# Designing a minibinder against a Tetradesmus obliquus ubiquinone biosynthesis protein

Our target was a ubiquinone biosynthesis protein from Tetradesmus obliquus, or possibly one domain of it.

Target sequence: MTQAEIMKEVMHGLCRPIGGPALRSLIDAHFDDNVVLKNPLFAVKGKEQLYHLFHAWSGLLDDTVQVLDVAAHGNIVLLKVRHNLLLRPLHMAKHALPAVATQLLTVPLIVNAEVETVQTAAGTRITSWVDDISVYSLIFNIVWPSKLFNFWDVVEGALGQGIVAADKAVSSGYRILQPLLAPHAEAALRSADTLLKQRLGWDAGLSSAASKFWA

Starting minibinder: MESKLEELLRAFLYYAFRYRELKDERERMSFSDVNSDEDFAREYRRFRRVRRRMRNLNEFLLFFLAALARLFLGDDDDIDLDEFFRRFGIRR

Every structure and binding outcome here is a computed prediction, with no laboratory measurement behind it.

## Trial 1: Positions 16 and 17

We began with two edits in the binder's first helix: A to L at position 16 and F to P at position 17. A16 had rested against target F140 and W152, and F17 against that same tryptophan.

The pair was predicted to boost binding and became the incumbent, our best design so far. L16 now met target Y136, P17 had no lasting contact, and binder E27 and S30 gained hydrogen bonds to target K80 and D69. Proline usually disturbs a helix, so the helix may have settled differently, but we could not separate the two edits.

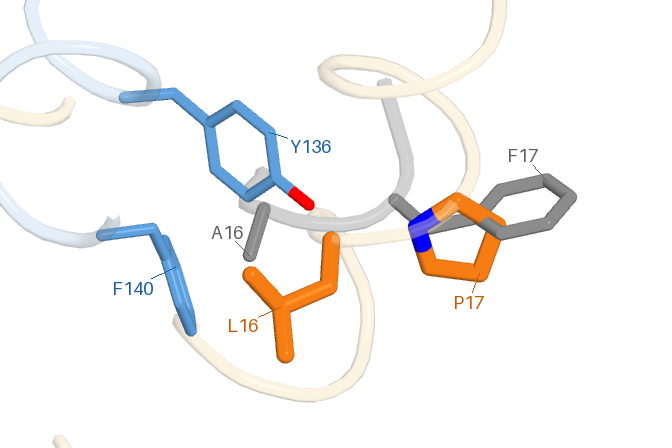
A to L at position 16 and F to P at position 17 near target Y136 and F140, with old side chains gray, new ones orange and target residues blue. Each close-up shows one of several predicted models, with close polar atoms joined by dashes; the text counts only contacts that most of the models share.

## Trial 2: Position 75

Next came D to N at position 75, in a binder loop. The aspartate had touched target A209 and formed a salt bridge with target K212.

Predicted binding was unchanged, and the incumbent stayed. N75 kept neither contact, suggesting that this charge pair contributed little.

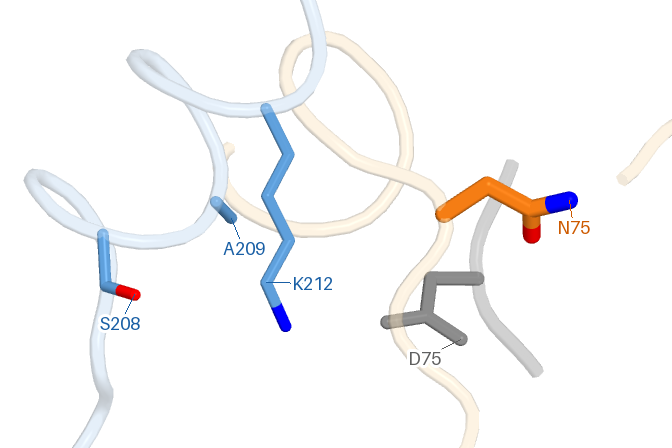
D to N at position 75, beside target S208, A209 and K212.

## Trial 3: Positions 26, 40, 68 and 87

Here the edits were R to K at position 26, F to G at position 40, L to V at position 68 and R to Q at position 87. R26 had a salt bridge to target D132 and several backbone hydrogen bonds. F40 covered target A71, A72, H73, I76 and L78, R87 bonded to the backbone of target R199 and L200, and L68 had no regular partner.

The set was predicted to be tolerated, though it did not displace the incumbent. K26 preserved the salt bridge, as another positive side chain could, and Q87 still bonded to target L200. V68 remained out of contact. G40 gave up the whole patch and the binder shifted, so the contacts alone did not explain the neutral result.

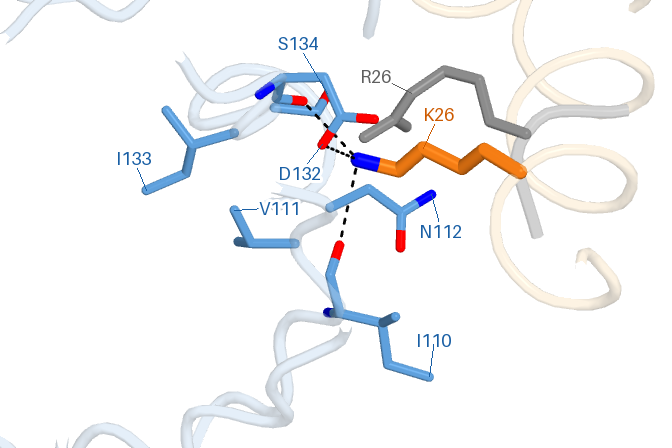
R to K at position 26, with target I110, V111, N112, D132, I133 and S134.

## Trial 4: Positions 9 and 88

This trial combined L to M at position 9, in the first helix, with F to I at position 88, in the third. L9 had no persistent contact, and F88 only grazed target L200.

Neither a gain nor a loss was predicted, so we kept the incumbent. M9 reached target I163, while I88 made no stable contact. These small hydrophobic exchanges apparently mattered little, or cancelled out.

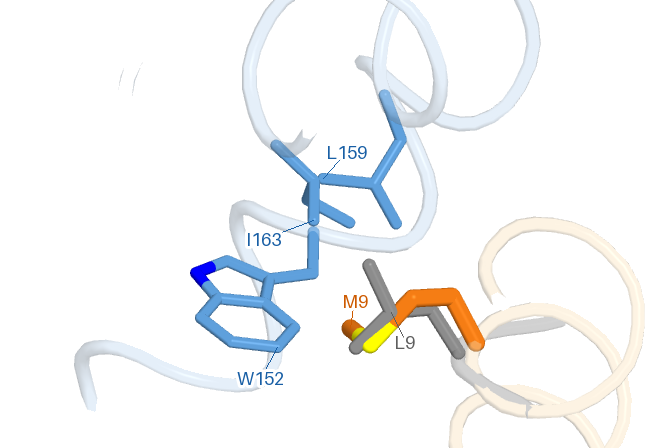
L to M at position 9, near target W152, L159 and I163.

## Trial 5: Positions 13, 19, 58 and 66

The edits were L to W at position 13, Y to V at position 19, N to W at position 58 and A to L at position 66. L13 had no consistent partner, Y19 lay against target Y136, and A66 touched target W202 and L206. N58 sat against target P40 and V135 and hydrogen-bonded to the backbone of target I133 and V135.

This combination was predicted to be damaging and was dropped. The binder shifted, with W13 reaching target V155, E156 and L159, and V19 staying on target Y136. W58 touched target L41 and V135 but lost the backbone bonds, and L66 lost its contacts. Replacing a compact amide with a bulky ring was a plausible cause, although any of these edits could have contributed.

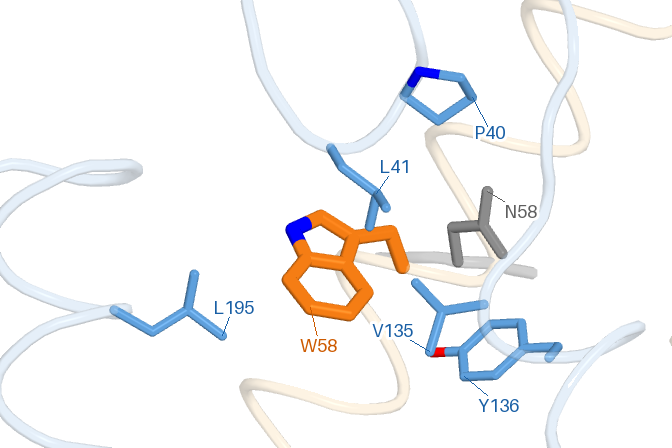
N to W at position 58, among target P40, L41, V135, Y136 and L195.

## Trial 6: Positions 27, 63, 68 and 73

Then came E to R at position 27, F to L at position 63, L to M at position 68 and L to Y at position 73. E27 touched target I110 and bonded through its backbone to target K80. F63 contacted target L200 and W202, L73 contacted target A209, A210 and F213, and L68 was unengaged.

Predicted binding held level, and the incumbent remained. R27 kept the bond despite its reversed charge, which made sense for a backbone interaction. L63 met target L196 and L200, Y73 retained only target F213, and M68 found no partner.

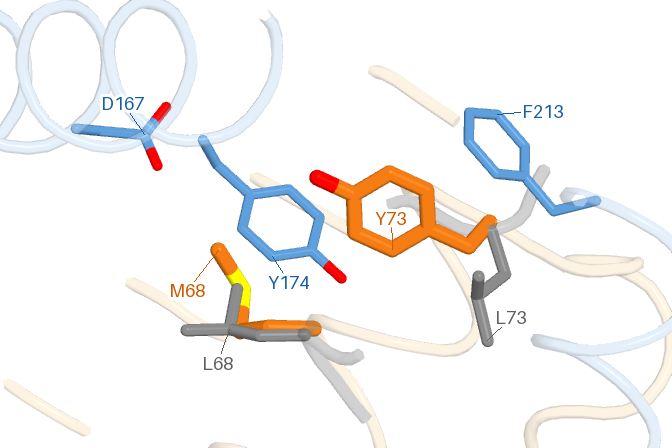
L to Y at position 73 and L to M at position 68, with target D167, Y174 and F213.

## Trial 7: Position 44

Now consider Y to R at position 44, in the second helix. The tyrosine had lain across target I76, L78 and E114, hydrogen-bonding to the glutamate.

The result was a predicted gain, and this design became the incumbent. R44 touched the same residues but formed a salt bridge with target E114. Arginine probably suited this strand surface because its long carbon chain could cover the hydrophobic residues while its charged tip paired with the acid.

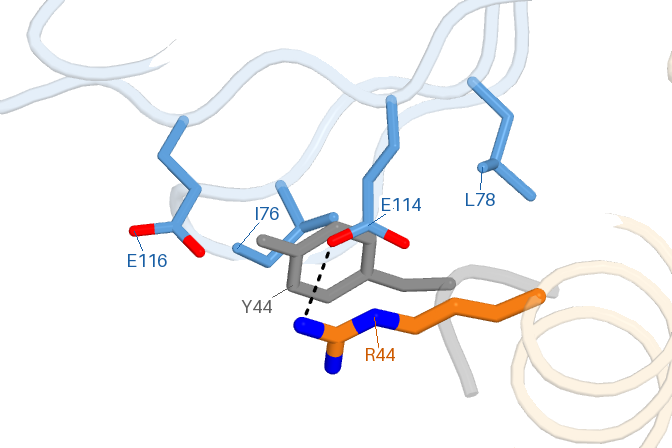
Y to R at position 44, with target I76, L78, E114 and E116.

## Trial 8: Position 73

The next edit was L to A at position 73, late in the second helix. The leucine had contacted target A209, A210 and F213.

The model predicted no real change in binding, and we retained the incumbent. A73 lost those contacts, implying that this stretch near the target's C terminus offered little grip.

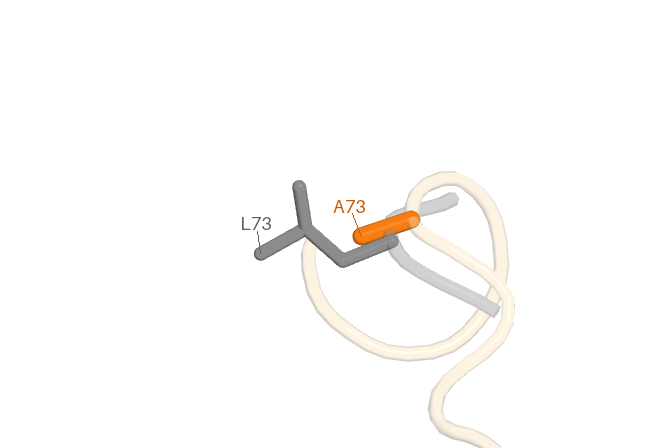
L to A at position 73, with no target residue close enough to be drawn.

## Trial 9: Positions 19, 47, 63 and 72

This set comprised Y to I at position 19, F to Y at position 47, F to A at position 63 and F to L at position 72. Y19 touched target Y136 and hydrogen-bonded to target S137. F47 nestled among target N112 to E114 and V130 to D132, F63 met target W202, and F72 met target D167.

Together they were predicted to be tolerated, leaving the incumbent in place. Y47 added hydrogen bonds to the backbone of target N112 and V130. I19 kept only target Y136, while A63 and L72 lost contact. The gains and losses may have balanced.

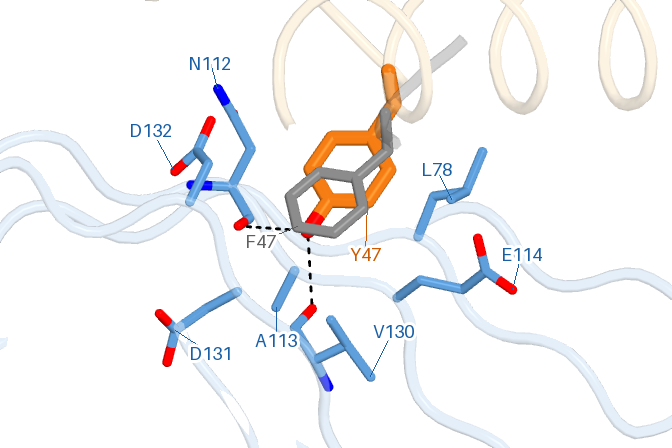
F to Y at position 47, surrounded by target L78, N112, A113, E114, V130, D131 and D132.

## Trial 10: Positions 2 and 75

Here we had E to Y at position 2 and D to E at position 75. E2, at the start of the first helix, had no regular contact, and D75 touched target A209.

Binding was predicted to stay about the same, so neither edit was kept. Y2 found no partner and E75 still touched target A209, consistent with an interface that had scarcely changed.

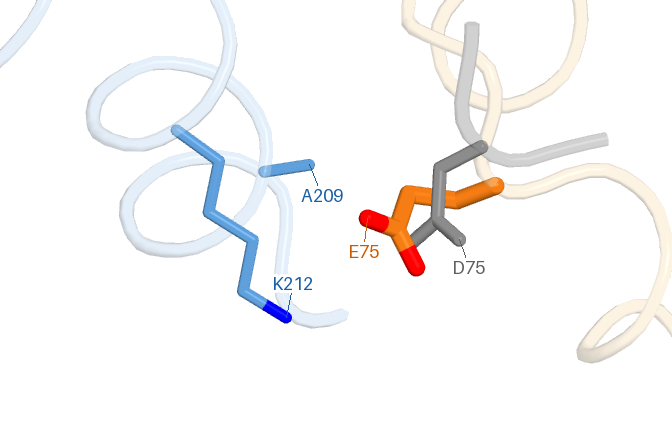
D to E at position 75, near target A209 and K212.

## Trial 11: Positions 2 and 27

We then saw E to A at position 2 with E to D at position 27. E2 was unengaged, while E27 had its backbone bond to target K80 and its contact with target I110.

Predicted binding was unchanged, and the incumbent stood. A2 made no lasting contact, and D27 preserved both interactions, presumably because neither needed the longer side chain.

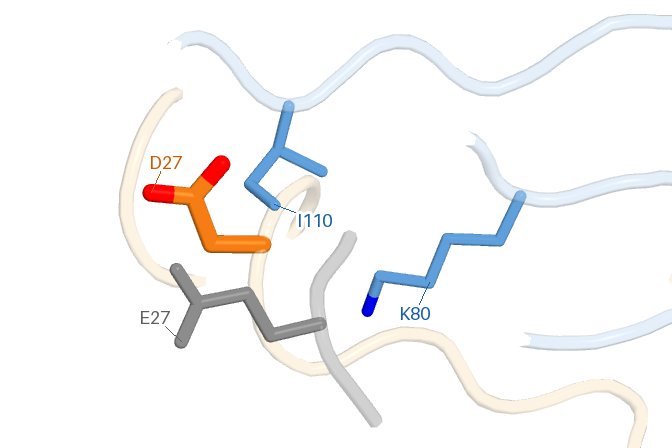
E to D at position 27, beside target K80 and I110.

## Trial 12: Positions 19, 23, 29 and 55

The edits were Y to I at position 19, K to E at position 23, M to L at position 29 and R to E at position 55. Y19 engaged target Y136 and S137, and K23 had no steady partner. M29, in a loop, touched target N112 and bonded through its backbone to target K80. R55 only brushed target P40 and R199.

This set was predicted to be advantageous, and all four edits entered the incumbent. E23 hydrogen-bonded to target S134 and S137 and touched target Y136. I19 stayed on that tyrosine, L29 kept the methionine's contacts, and E55 settled against target P40. A carboxylate accepting bonds from serines was an attractive explanation, as was removing a positive charge near target R199, but neither was tested alone.

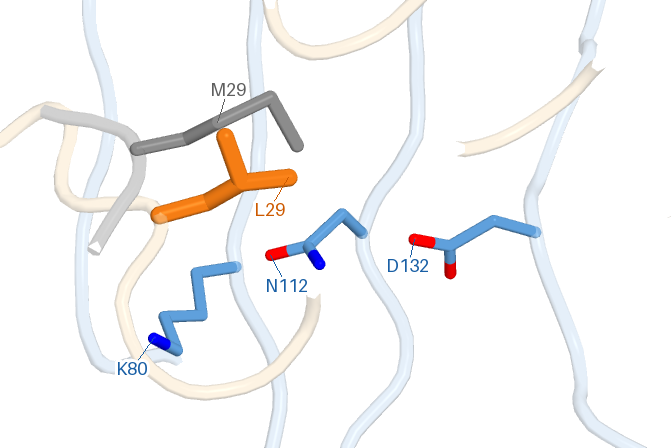
M to L at position 29, with target K80, N112 and D132.

## Trial 13: Position 73

We returned to L to A at position 73, on the new incumbent. Here the leucine touched target A209 and A210.

The edit was predicted to be tolerated but was not adopted. Alanine again lost the contacts, strengthening the inference that they were dispensable.

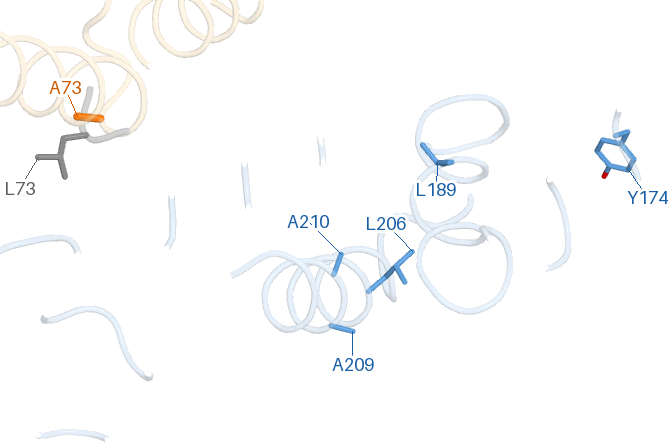
L to A at position 73, with target Y174, L189, L206, A209 and A210.

## Trial 14: Positions 61 and 72

Both edits lay in the second helix: L to V at position 61 and F to L at position 72. L61 rested on target V135 and Y136, and F72 on target D167.

Predicted binding improved, giving us a new incumbent. V61 kept its partners, L72 moved to target V170 and Y174, and binder F12 and L16 gained contact with target Y136. The smaller side chains may have let the helices seat more closely. Since L72 had made no contact in trial 9, any benefit from it probably depended on its surroundings.

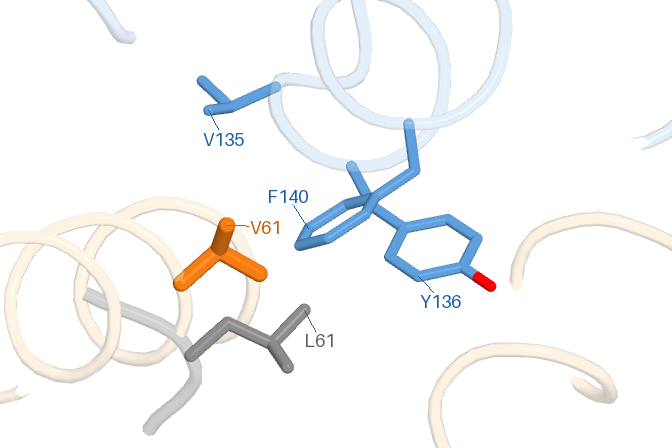
L to V at position 61, near target V135, Y136 and F140.

## Trial 15: Positions 27 and 34

Next were E to I at position 27 and V to P at position 34. E27 still engaged target K80 and I110, and V34, in a loop, touched target A71.

There was no predicted movement either way, and the incumbent carried on. I27 kept both interactions, again suggesting that this position needed no particular charge. P34 merely skimmed target A72 and H73.

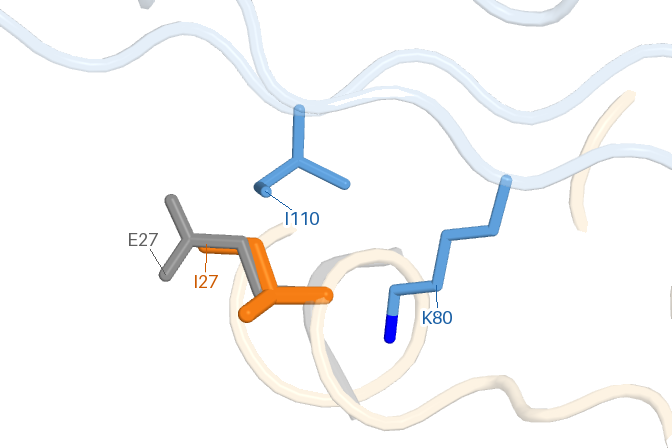
E to I at position 27, next to target K80 and I110.

## Trial 16: Positions 13 and 44

This trial paired L to A at position 13 with R to Y at position 44. L13 now lay against target W152, V155 and E156. R44 covered target I76 and L78 and formed its salt bridge with target E114.

The pair was predicted to diminish binding, so the incumbent was retained. A13 lost its contacts, and Y44 exchanged the salt bridge for a hydrogen bond. Trial 7 suggested that the tyrosine explained some of the loss, and the missing leucine may have added to it.

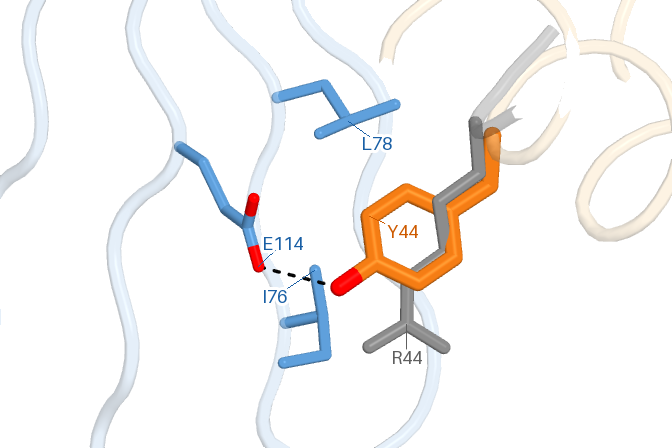
R to Y at position 44, with target I76, L78 and E114.

## What the predictions favored

The best design came from trial 14 and carried the edits of trials 1, 7, 12 and 14. Its predicted binding was far better than that of the start, and its interface was modelled with confidence.

Final minibinder: MESKLEELLRAFLYYLPRIRELEDERERLSFSDVNSDEDFARERRRFRRVRRRMENLNEFVLFFLAALARLLLGDDDDIDLDEFFRRFGIRR

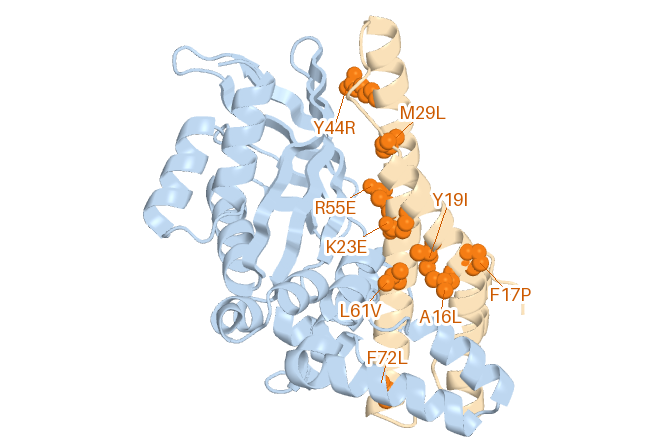
The final complex, with the target pale blue, the binder pale orange and side chains that differ from the start as orange spheres.

On the target's strands, the predictions favored a long, positive side chain at binder position 44, covering target I76 and L78 and pairing with target E114. This was the only gain traced to a single edit. Nearby, the models accommodated a positive residue at binder position 26 facing target D132 and an aromatic ring at position 47. Binder positions 27, 29 and 31 bonded through their backbones to target K80 and D69.

On the target's helices, the favored designs placed hydrophobic binder residues F12, L13, L16, I19, V61 and L65 against target V135, Y136, I139, F140 and W152, with binder L72 on target V170 and Y174. Polar groups fitted alongside: binder E23 bonded to target S134 and S137, and binder N58 to the backbone of target I133 and V135. These preferences were less certain, because they came from combined edits or from contacts alone.

Binder positions 2, 27, 68, 73 and 75 accepted varied side chains with little predicted effect. The predictions argued against giving up the positive charge at position 44. More tentatively, they argued against alanine at position 13, and against loading positions 13, 58 and 66 with bulkier residues together.